# Mutating a nanobody against L-rhamnose mutarotase

The target is L-rhamnose mutarotase from Actinomycetes.

Target sequence: MRIALHTRVRADRVDAYEQAHREVPAELTRAIRAAGCTSWTIWRSGTELFHLLECEDYASLLAALEKLPVNMAWQARMAELLDVVHDYSDEGADAGLPVVWQL

Starting nanobody, numbered sequentially rather than by an antibody scheme: QVQLVESGGGSVQPGGSLRLSCVVSGYIDRIKFYGWFRQVPGKGLEWVSGIDRSDGSTYYADSVKGRFTISQDNAKNTVYLQMNSLKPEDTAMYYCAAWRRFLPGGPTYQYWGKGTQVTVSS

Structure prediction before any mutation:
């Protein structure tokens, strides 16, 4: 399934955000793959961030990460860099941005 | 909204113990987790511990496993961090946090306390 997300980096943290993503912990990327995520791309325009994930089951991906210590350490770093985050959890299994059109 | 107020910080010698408390108030229906984070001045925020409100399961950063214990008292809407065998490197501002879920893109429904200082020195 494909999941689109929108996040925002703080205006003075863009370089720090990009630097952090050059050094994503290997343990975290292994856990993401093991949970069935086959692709994850992040694009940036100014302070706006756009994600596209391809995973077997998004709810299972989130459950695998939610208590994982390496993800918690990563989320502590992200909490200092990101601005307001969309709450995708309210949509249940279809969390993420709604599709408007698909070819 | 959700408010978190930490207490119990202070100064202690290496090997000592402290118990932090965090009183949680407000609309907590969407909150699934409570946790503790810490920050040394001039350094990044570090995750310490979390607890799942629904099943009581706990989880810890490697640096504190076996020394720190997180717990909750749902009747008092209070989260605790028991810190034993304290070391100088545990010196930090400790923040209580509440969140629903850490999504791949970041935290959701996240709320933070103002922090309580812990100082471990001889």
């Amino acid at each position: 399934m494909r999941i689109a997300l929108h996040t925002r980096v703080r205006a003075d943290r863009v370089d720090a955000y990009e630097q952090a993503h050059r050094e994503v912990p290997a343990e975290l990327t292994r856990a993401i793959r093991a949970a069935g995520c086959t692709s994850w791309t992040i694009w940036r325009s100014g302070t706006e961030l756009f994600h596209l994930l391809e995973c077997e089951d998004y709810a299972s991906l989130l459950a695998a990460l939610e208590k994982l210590p390496v993800n918690m350490a990563w989320q502590a770093r992200m909490a200092e860099l990101l601005d307001v985050v969309h709450d995708y959890s309210d949509e249940g299994a279809d969390a993420g941005l709604p599709v408007v059109w698909q070819l | 909204q959700v408010q978190l107020v930490e207490s119990g910080g202070g100064s202690v010698q290496p090997g000592g113990s402290l118990r932090l408390s965090c009183v949680v108030s407000g609309y907590i229906d969407r909150i699934k987790f409570y946790g503790w984070f810490r920050q040394v001045p001039g350094k990044g925020l570090e995750w310490v511990s979390g607890i799942d409100r629904s099943d009581g399961s706990t989880y810890y950063a490697d640096s504190v496993k076996g020394r720190f214990t997180i717990s909750q008292d749902n009747a008092k809407n209070t989260v605790y961090l028991q810190m034993n065998s304290l070391k100088p490197e545990d010196t930090a501002m400790y923040y209580c946090a509440a969140w629903r879920r850490f999504l791949p893109g970041g935290p959701t429904y996240q709320y933070w306390g103002k922090g309580t200082q812990v100082t471990v020195s001889s």

All structures and outcomes here are computed predictions, not laboratory measurements.

## Round 1: R30E, S57D, P104L

In the binder, R30 (CDR1) forms a salt bridge with target D90, S57 (CDR2) hydrogen-bonds to target K67, and P104 (CDR3) rests against target W40. Under these mutations, predicted affinity falls sharply, so the starting design remains the baseline. No reliable pose emerges. Placing an acid near D90 may cause repulsion, but no single mutation can be blamed.

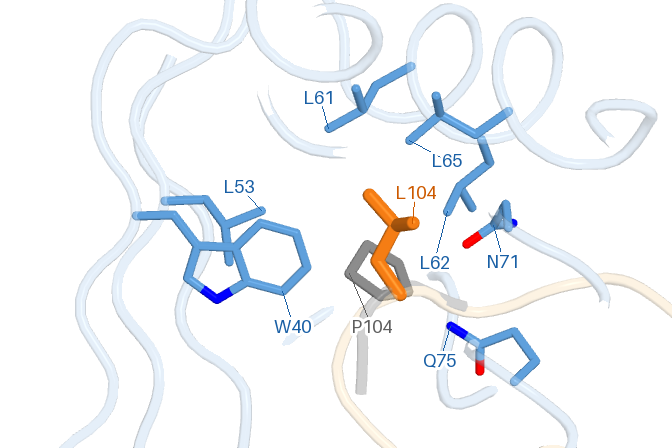
P104L near target W40, L53 and L62, with the old side chain gray, the new one orange and target residues blue. These views use one predicted model apiece and draw its polar contacts as dashes; the description keeps to bonds found in a majority of the models.

## Round 2: D55E, F102L

Binder D55 (CDR2) pairs with target K67, while F102 (CDR3) lies against target M72 and Q75. These mutations seem highly unfavorable to predicted binding and are dropped. The complex cannot be modelled reliably. Since charge and hydrophobic character are preserved, length or shape probably matters at one or both positions.

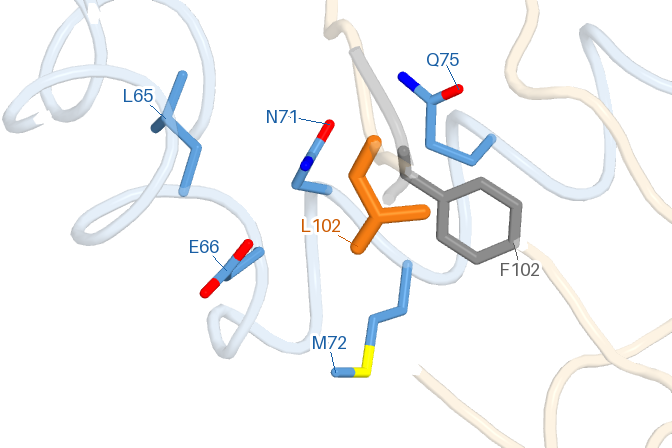
F102L beside target L65, M72 and Q75.

## Round 3: S57D, P107L

Binder S57 hydrogen-bonds to target K67, and P107 (CDR3) grazes target Q75. If both mutations were made, binding would be expected to improve, so this becomes the baseline.

D57 now forms a salt bridge with K67, and L107 contacts target M72 and Q75. Binder F102 shifts from M72 toward target L62, L65 and E66, while binder Y109 releases target D87. The charge pair, the added packing or both could explain the gain.

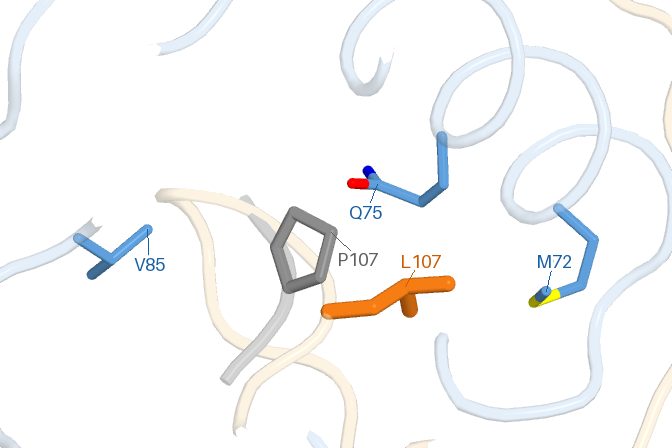
P107L with target M72, Q75 and V85.

## Round 4: L103A, G105L

In CDR3, L103 contacts target L62, Y88 and A93, while G105 skims target T7, L82 and V85. The mutant is a weaker predicted binder than the baseline and is set aside. A103 only brushes target L62 and Q75, and L105 reaches target W40. That new contact may not repay the lost hydrophobic packing or glycine's flexibility.

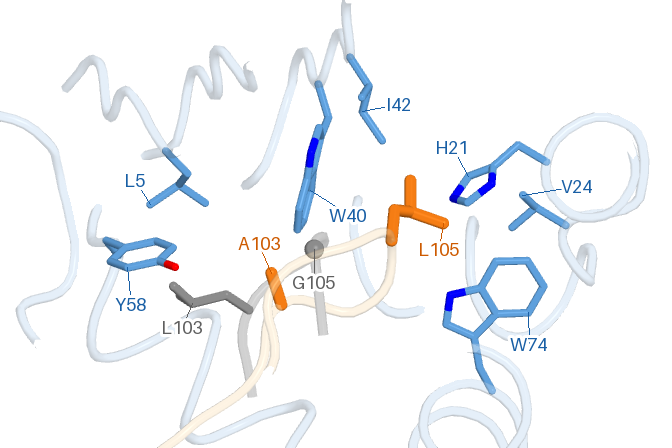
G105L and L103A near target L5, W40 and Y58, with the old binder laid onto the new pose.

## Round 5: K32R

In the baseline, K32 (CDR1) has no stable target contact. The K32R variant is predicted to perform better and becomes the baseline. Its contacts do not explain why: R32 simply sits near target K67, another positive charge.

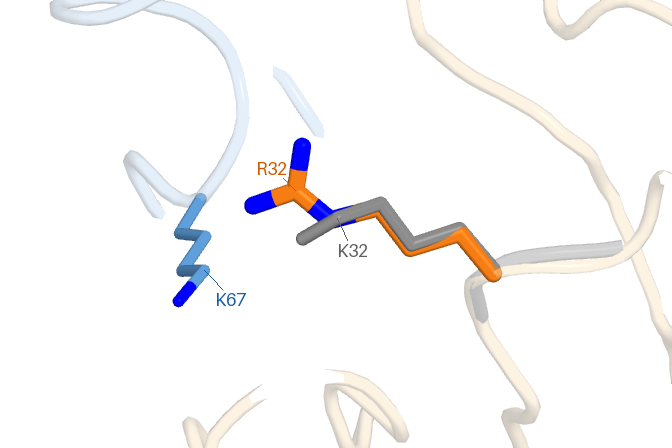
K32R beside target K67.

## Round 6: D29S, R30G, P104L

Binder D29 (CDR1) has no steady partner, R30 pairs with target D90, and P104 touches target L5 and W40. Under these mutations, computed affinity drops steeply, and the baseline stands.

Neither S29 nor G30 holds the target. L104 adds target L53, Y58 and L62, but binder L103 loses L62 and F102 loses a backbone hydrogen bond to target E66. These losses and the missing salt bridge plausibly outweigh the extra packing.

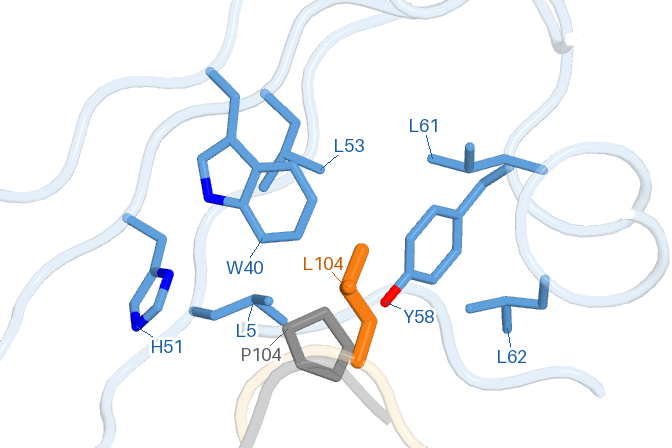
P104L among target L5, W40, L53, Y58 and L62.

## Round 7: R30H, D55M, R101Y

Binder R30, D55 and R101 (CDR3) form salt bridges with target D90, K67 and D94, respectively. The combination appears very unfavorable to predicted binding and is discarded. There is no dependable pose to inspect, but removing several complementary charges is a likely cause.

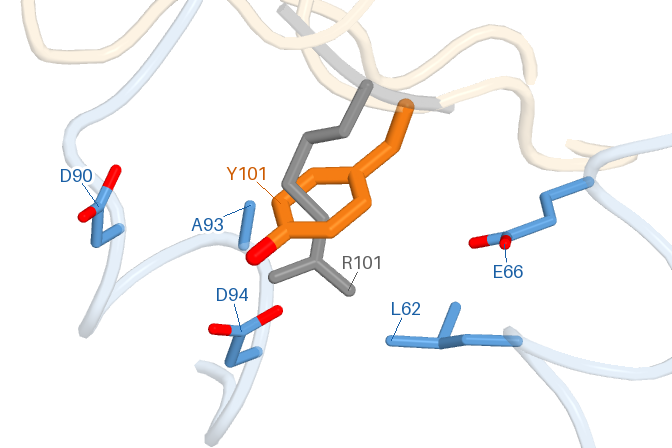
R101Y near target D90, A93 and D94.

## Round 8: P104L

Binder P104 sits against target L5 and W40. If it alone became leucine, binding would be expected to suffer, so proline stays. L104 again adds target L53, Y58 and L62, and binder F102 again loses its backbone hydrogen bond to target E66. Proline's rigid ring may shape the loop in a way that matters more than extra hydrophobic contact.

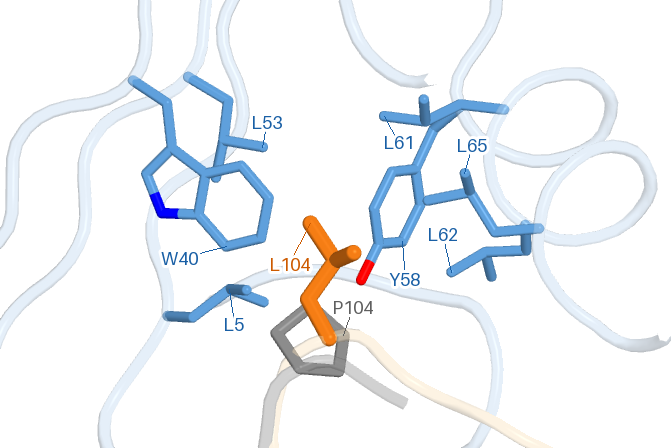
P104L with target L5, W40, Y58 and L62.

## Round 9: Y59F, R101Y, Y109N

Binder Y59 (CDR2) lies against target K67 and M72, R101 pairs with target D94, and Y109 (CDR3) grazes target S89 and D90. The mutant is a stronger predicted binder and becomes the baseline.

F59 keeps the same partners. Y101 fits against target D87, G92 and A93, hydrogen-bonding to D87 and the G92 backbone. N109 contacts target H86, pairs backbone to backbone with V85 and hydrogen-bonds to the D87 backbone. Binder R100 also engages D87 and Y27 meets target Y88, although F102 loses its hydrogen bond to target E66. The new network along this target loop probably drives the gain, with individual contributions unresolved.

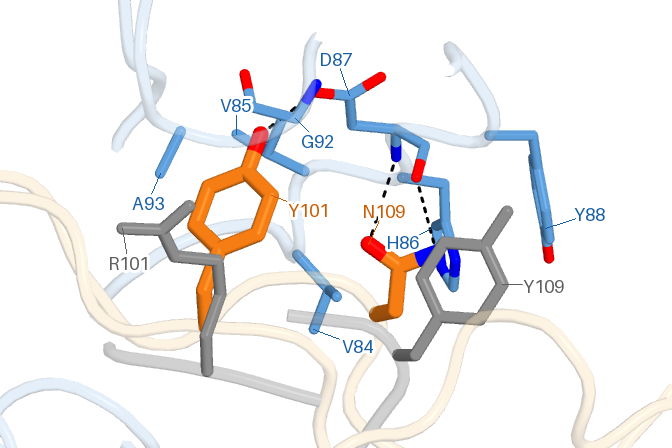
Y109N and R101Y along target V85, H86, D87 and G92.

## Round 10: F59D

Binder F59 covers target K67 and M72. The F59D variant is predicted to perform far worse than the baseline and is dropped. No trustworthy pose results. Although aspartate could attract K67, this position probably needs a nonpolar face against the methionine and the lysine's hydrocarbon stem.

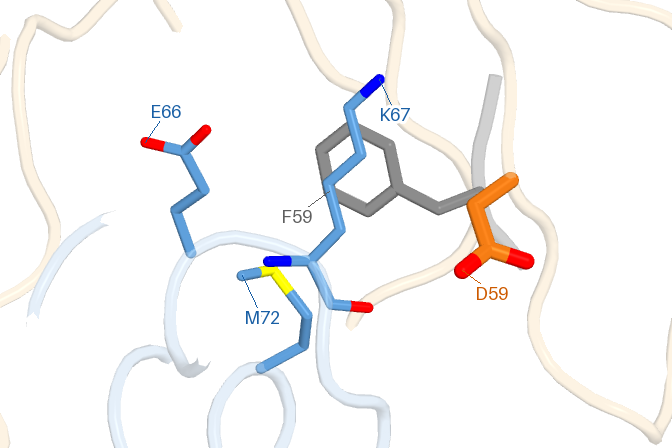
F59D near target E66, K67 and M72.

## Round 11: G105H

Binder G105 lightly touches target T7, H51 and L82. Under G105H, modelled affinity declines, so glycine stays. H105 merely brushes T7 and H51, while binder Y27 loses target Y88 and R100 loses its salt bridge with target D87. As may have happened in round 4, a bulky side chain could disturb the loop's fit.

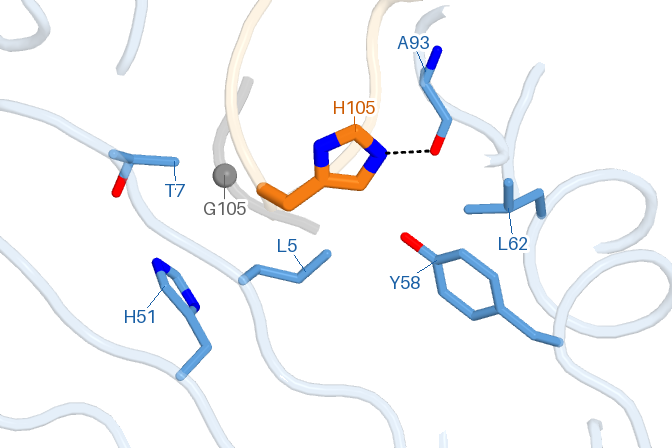
G105H near target L5, T7 and H51.

## Round 12: R32K, F59W, N109D

Binder R32 now forms a salt bridge with target E66, F59 contacts target K67 and M72, and N109 holds target V85 through D87. These mutations seem strongly unfavorable to predicted binding, and none is kept.

W59 retains its packing and adds a hydrogen bond to the K67 backbone. However, K32 has no steady partner, D109 scarcely reaches D87, and binder Y27 and R30 lose their packing against target Y88. Repulsion between D109 and D87 may contribute.

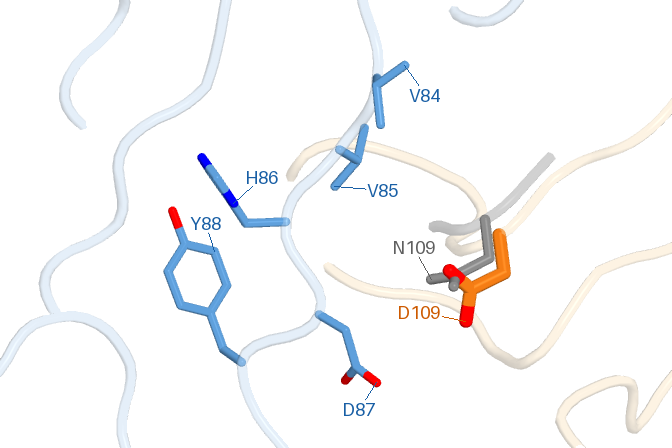
N109D beside target V85, H86 and D87.

## Round 13: R30S, F59Y, Y101K

Binder R30 holds target Y88 and D90, F59 meets target K67 and M72, and Y101 contacts target D87, G92 and A93. With these mutations, binding would be expected to weaken, so the baseline stands.

Y59 packs as before and K101 forms salt bridges with target D87 and D94, but S30 disengages and binder Y27 loses Y88. The new charge pairs apparently cannot replace the arginine and tyrosine contacts.

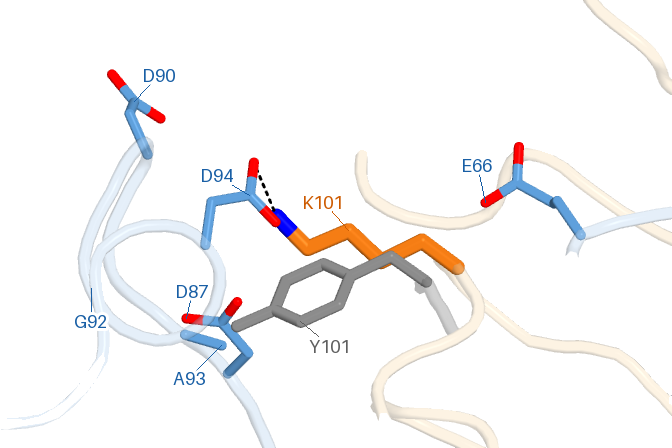
Y101K among target D87, G92, A93 and D94.

## Round 14: R100F, G106I

In CDR3, R100 pairs with target D87 and hydrogen-bonds to the backbones of D87 and S89, while G106 skims target Q75 and L82. The mutant is a much weaker predicted binder and is discarded.

F100 only rests against S89. I106 reaches target L5, T7 and Y88, but binder Y27 and R30 release Y88. Lost polar contacts, a loop reshaped by isoleucine or both may be responsible.

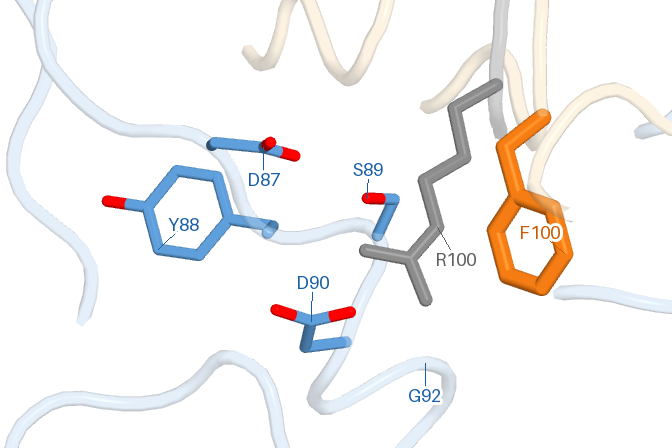
R100F near target D87, Y88 and S89.

## Round 15: F33E, R100Q

Binder F33 (CDR1) lies across target E66 and K67, and R100 engages target D87 and S89. The variant is predicted to perform far worse than the baseline and is dropped. Its pose is uncertain, but glutamate could repel E66, and neutral glutamine cannot preserve a salt bridge.

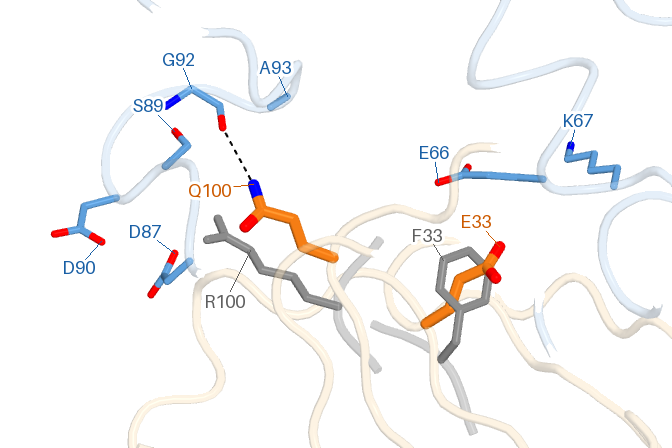
R100Q and F33E with target E66, K67, D87 and S89.

## Round 16: D57S, F59Y, Y101L

Binder D57 pairs with target K67, F59 touches target K67 and M72, and Y101 hydrogen-bonds to target D87 and G92. Under these mutations, predicted affinity plunges, and the baseline is unchanged. No reliable pose appears. Tyrosine at 59 packs well in earlier designs, so losing D57's charge or Y101's ring and hydroxyl seems the likelier cause.

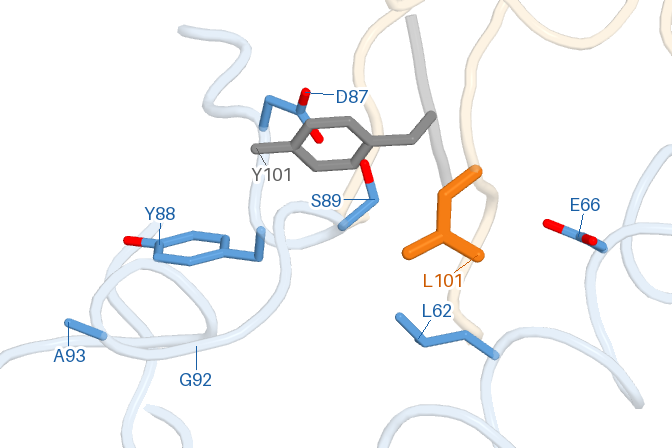
Y101L near target D87, G92 and A93.

## Round 17: F59E, Y101N, P104T

Binder F59 contacts target K67 and M72, and Y101 meets target D87, G92 and A93. P104 now nestles among target L5, W40, L53, Y58 and L62. These mutations appear highly unfavorable to modelled binding and are not kept.

E59 retains only K67, N101 moves to target D94, and T104 retains only W40. Binder R100 also loses its hydrogen bonds to the target backbone. Replacing rings with polar side chains probably sacrifices too much packing.

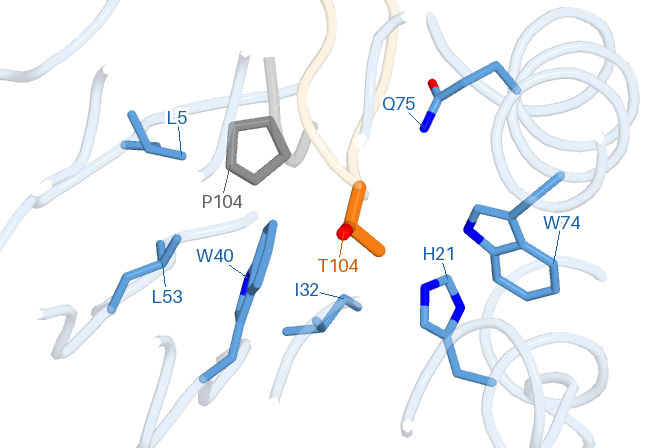
P104T near target L5, W40 and L53.

## The final design

The best design comes from round 9 and carries K32R, S57D, Y59F, R101Y, P107L and Y109N. It is predicted to bind far better than the start, with a confidently modelled interface.

Final sequence: QVQLVESGGGSVQPGGSLRLSCVVSGYIDRIRFYGWFRQVPGKGLEWVSGIDRSDGDTFYADSVKGRFTISQDNAKNTVYLQMNSLKPEDTAMYYCAAWRYFLPGGLTNQYWGKGTQVTVSS

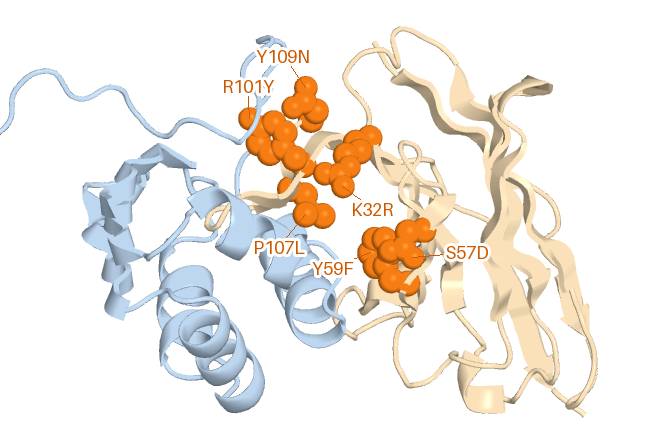
The final complex, with the target pale blue, the binder pale orange and side chains that differ from the start as orange spheres.

## What this target wants from a binder

Around target K67, the predictions favor aspartates at binder 52, 55 and 57, with aromatic rings at 33 and 59. Arginine is preferred to lysine at binder 32, near target E66.

Along the target loop from V85 to A93, they favor arginines at binder 30 and 100, tyrosine at 101 and asparagine at 109, supplying salt bridges and hydrogen bonds to the backbone. These preferences rest on grouped mutations, so each is less certain individually.

For packing, they favor binder P104 against the hydrophobic patch around target W40, followed by a small G105, with F102 and L107 against the target's helices. Binder F37, Q39, L45, W47 and W99 also contact the helices but are untested.

The predictions argue against an acid at binder 59, leucine at 104 and bulk at 105, and more tentatively against acids at 30, 33 or 109. Added contact area is a poor guide when it costs existing polar contacts or loop shape.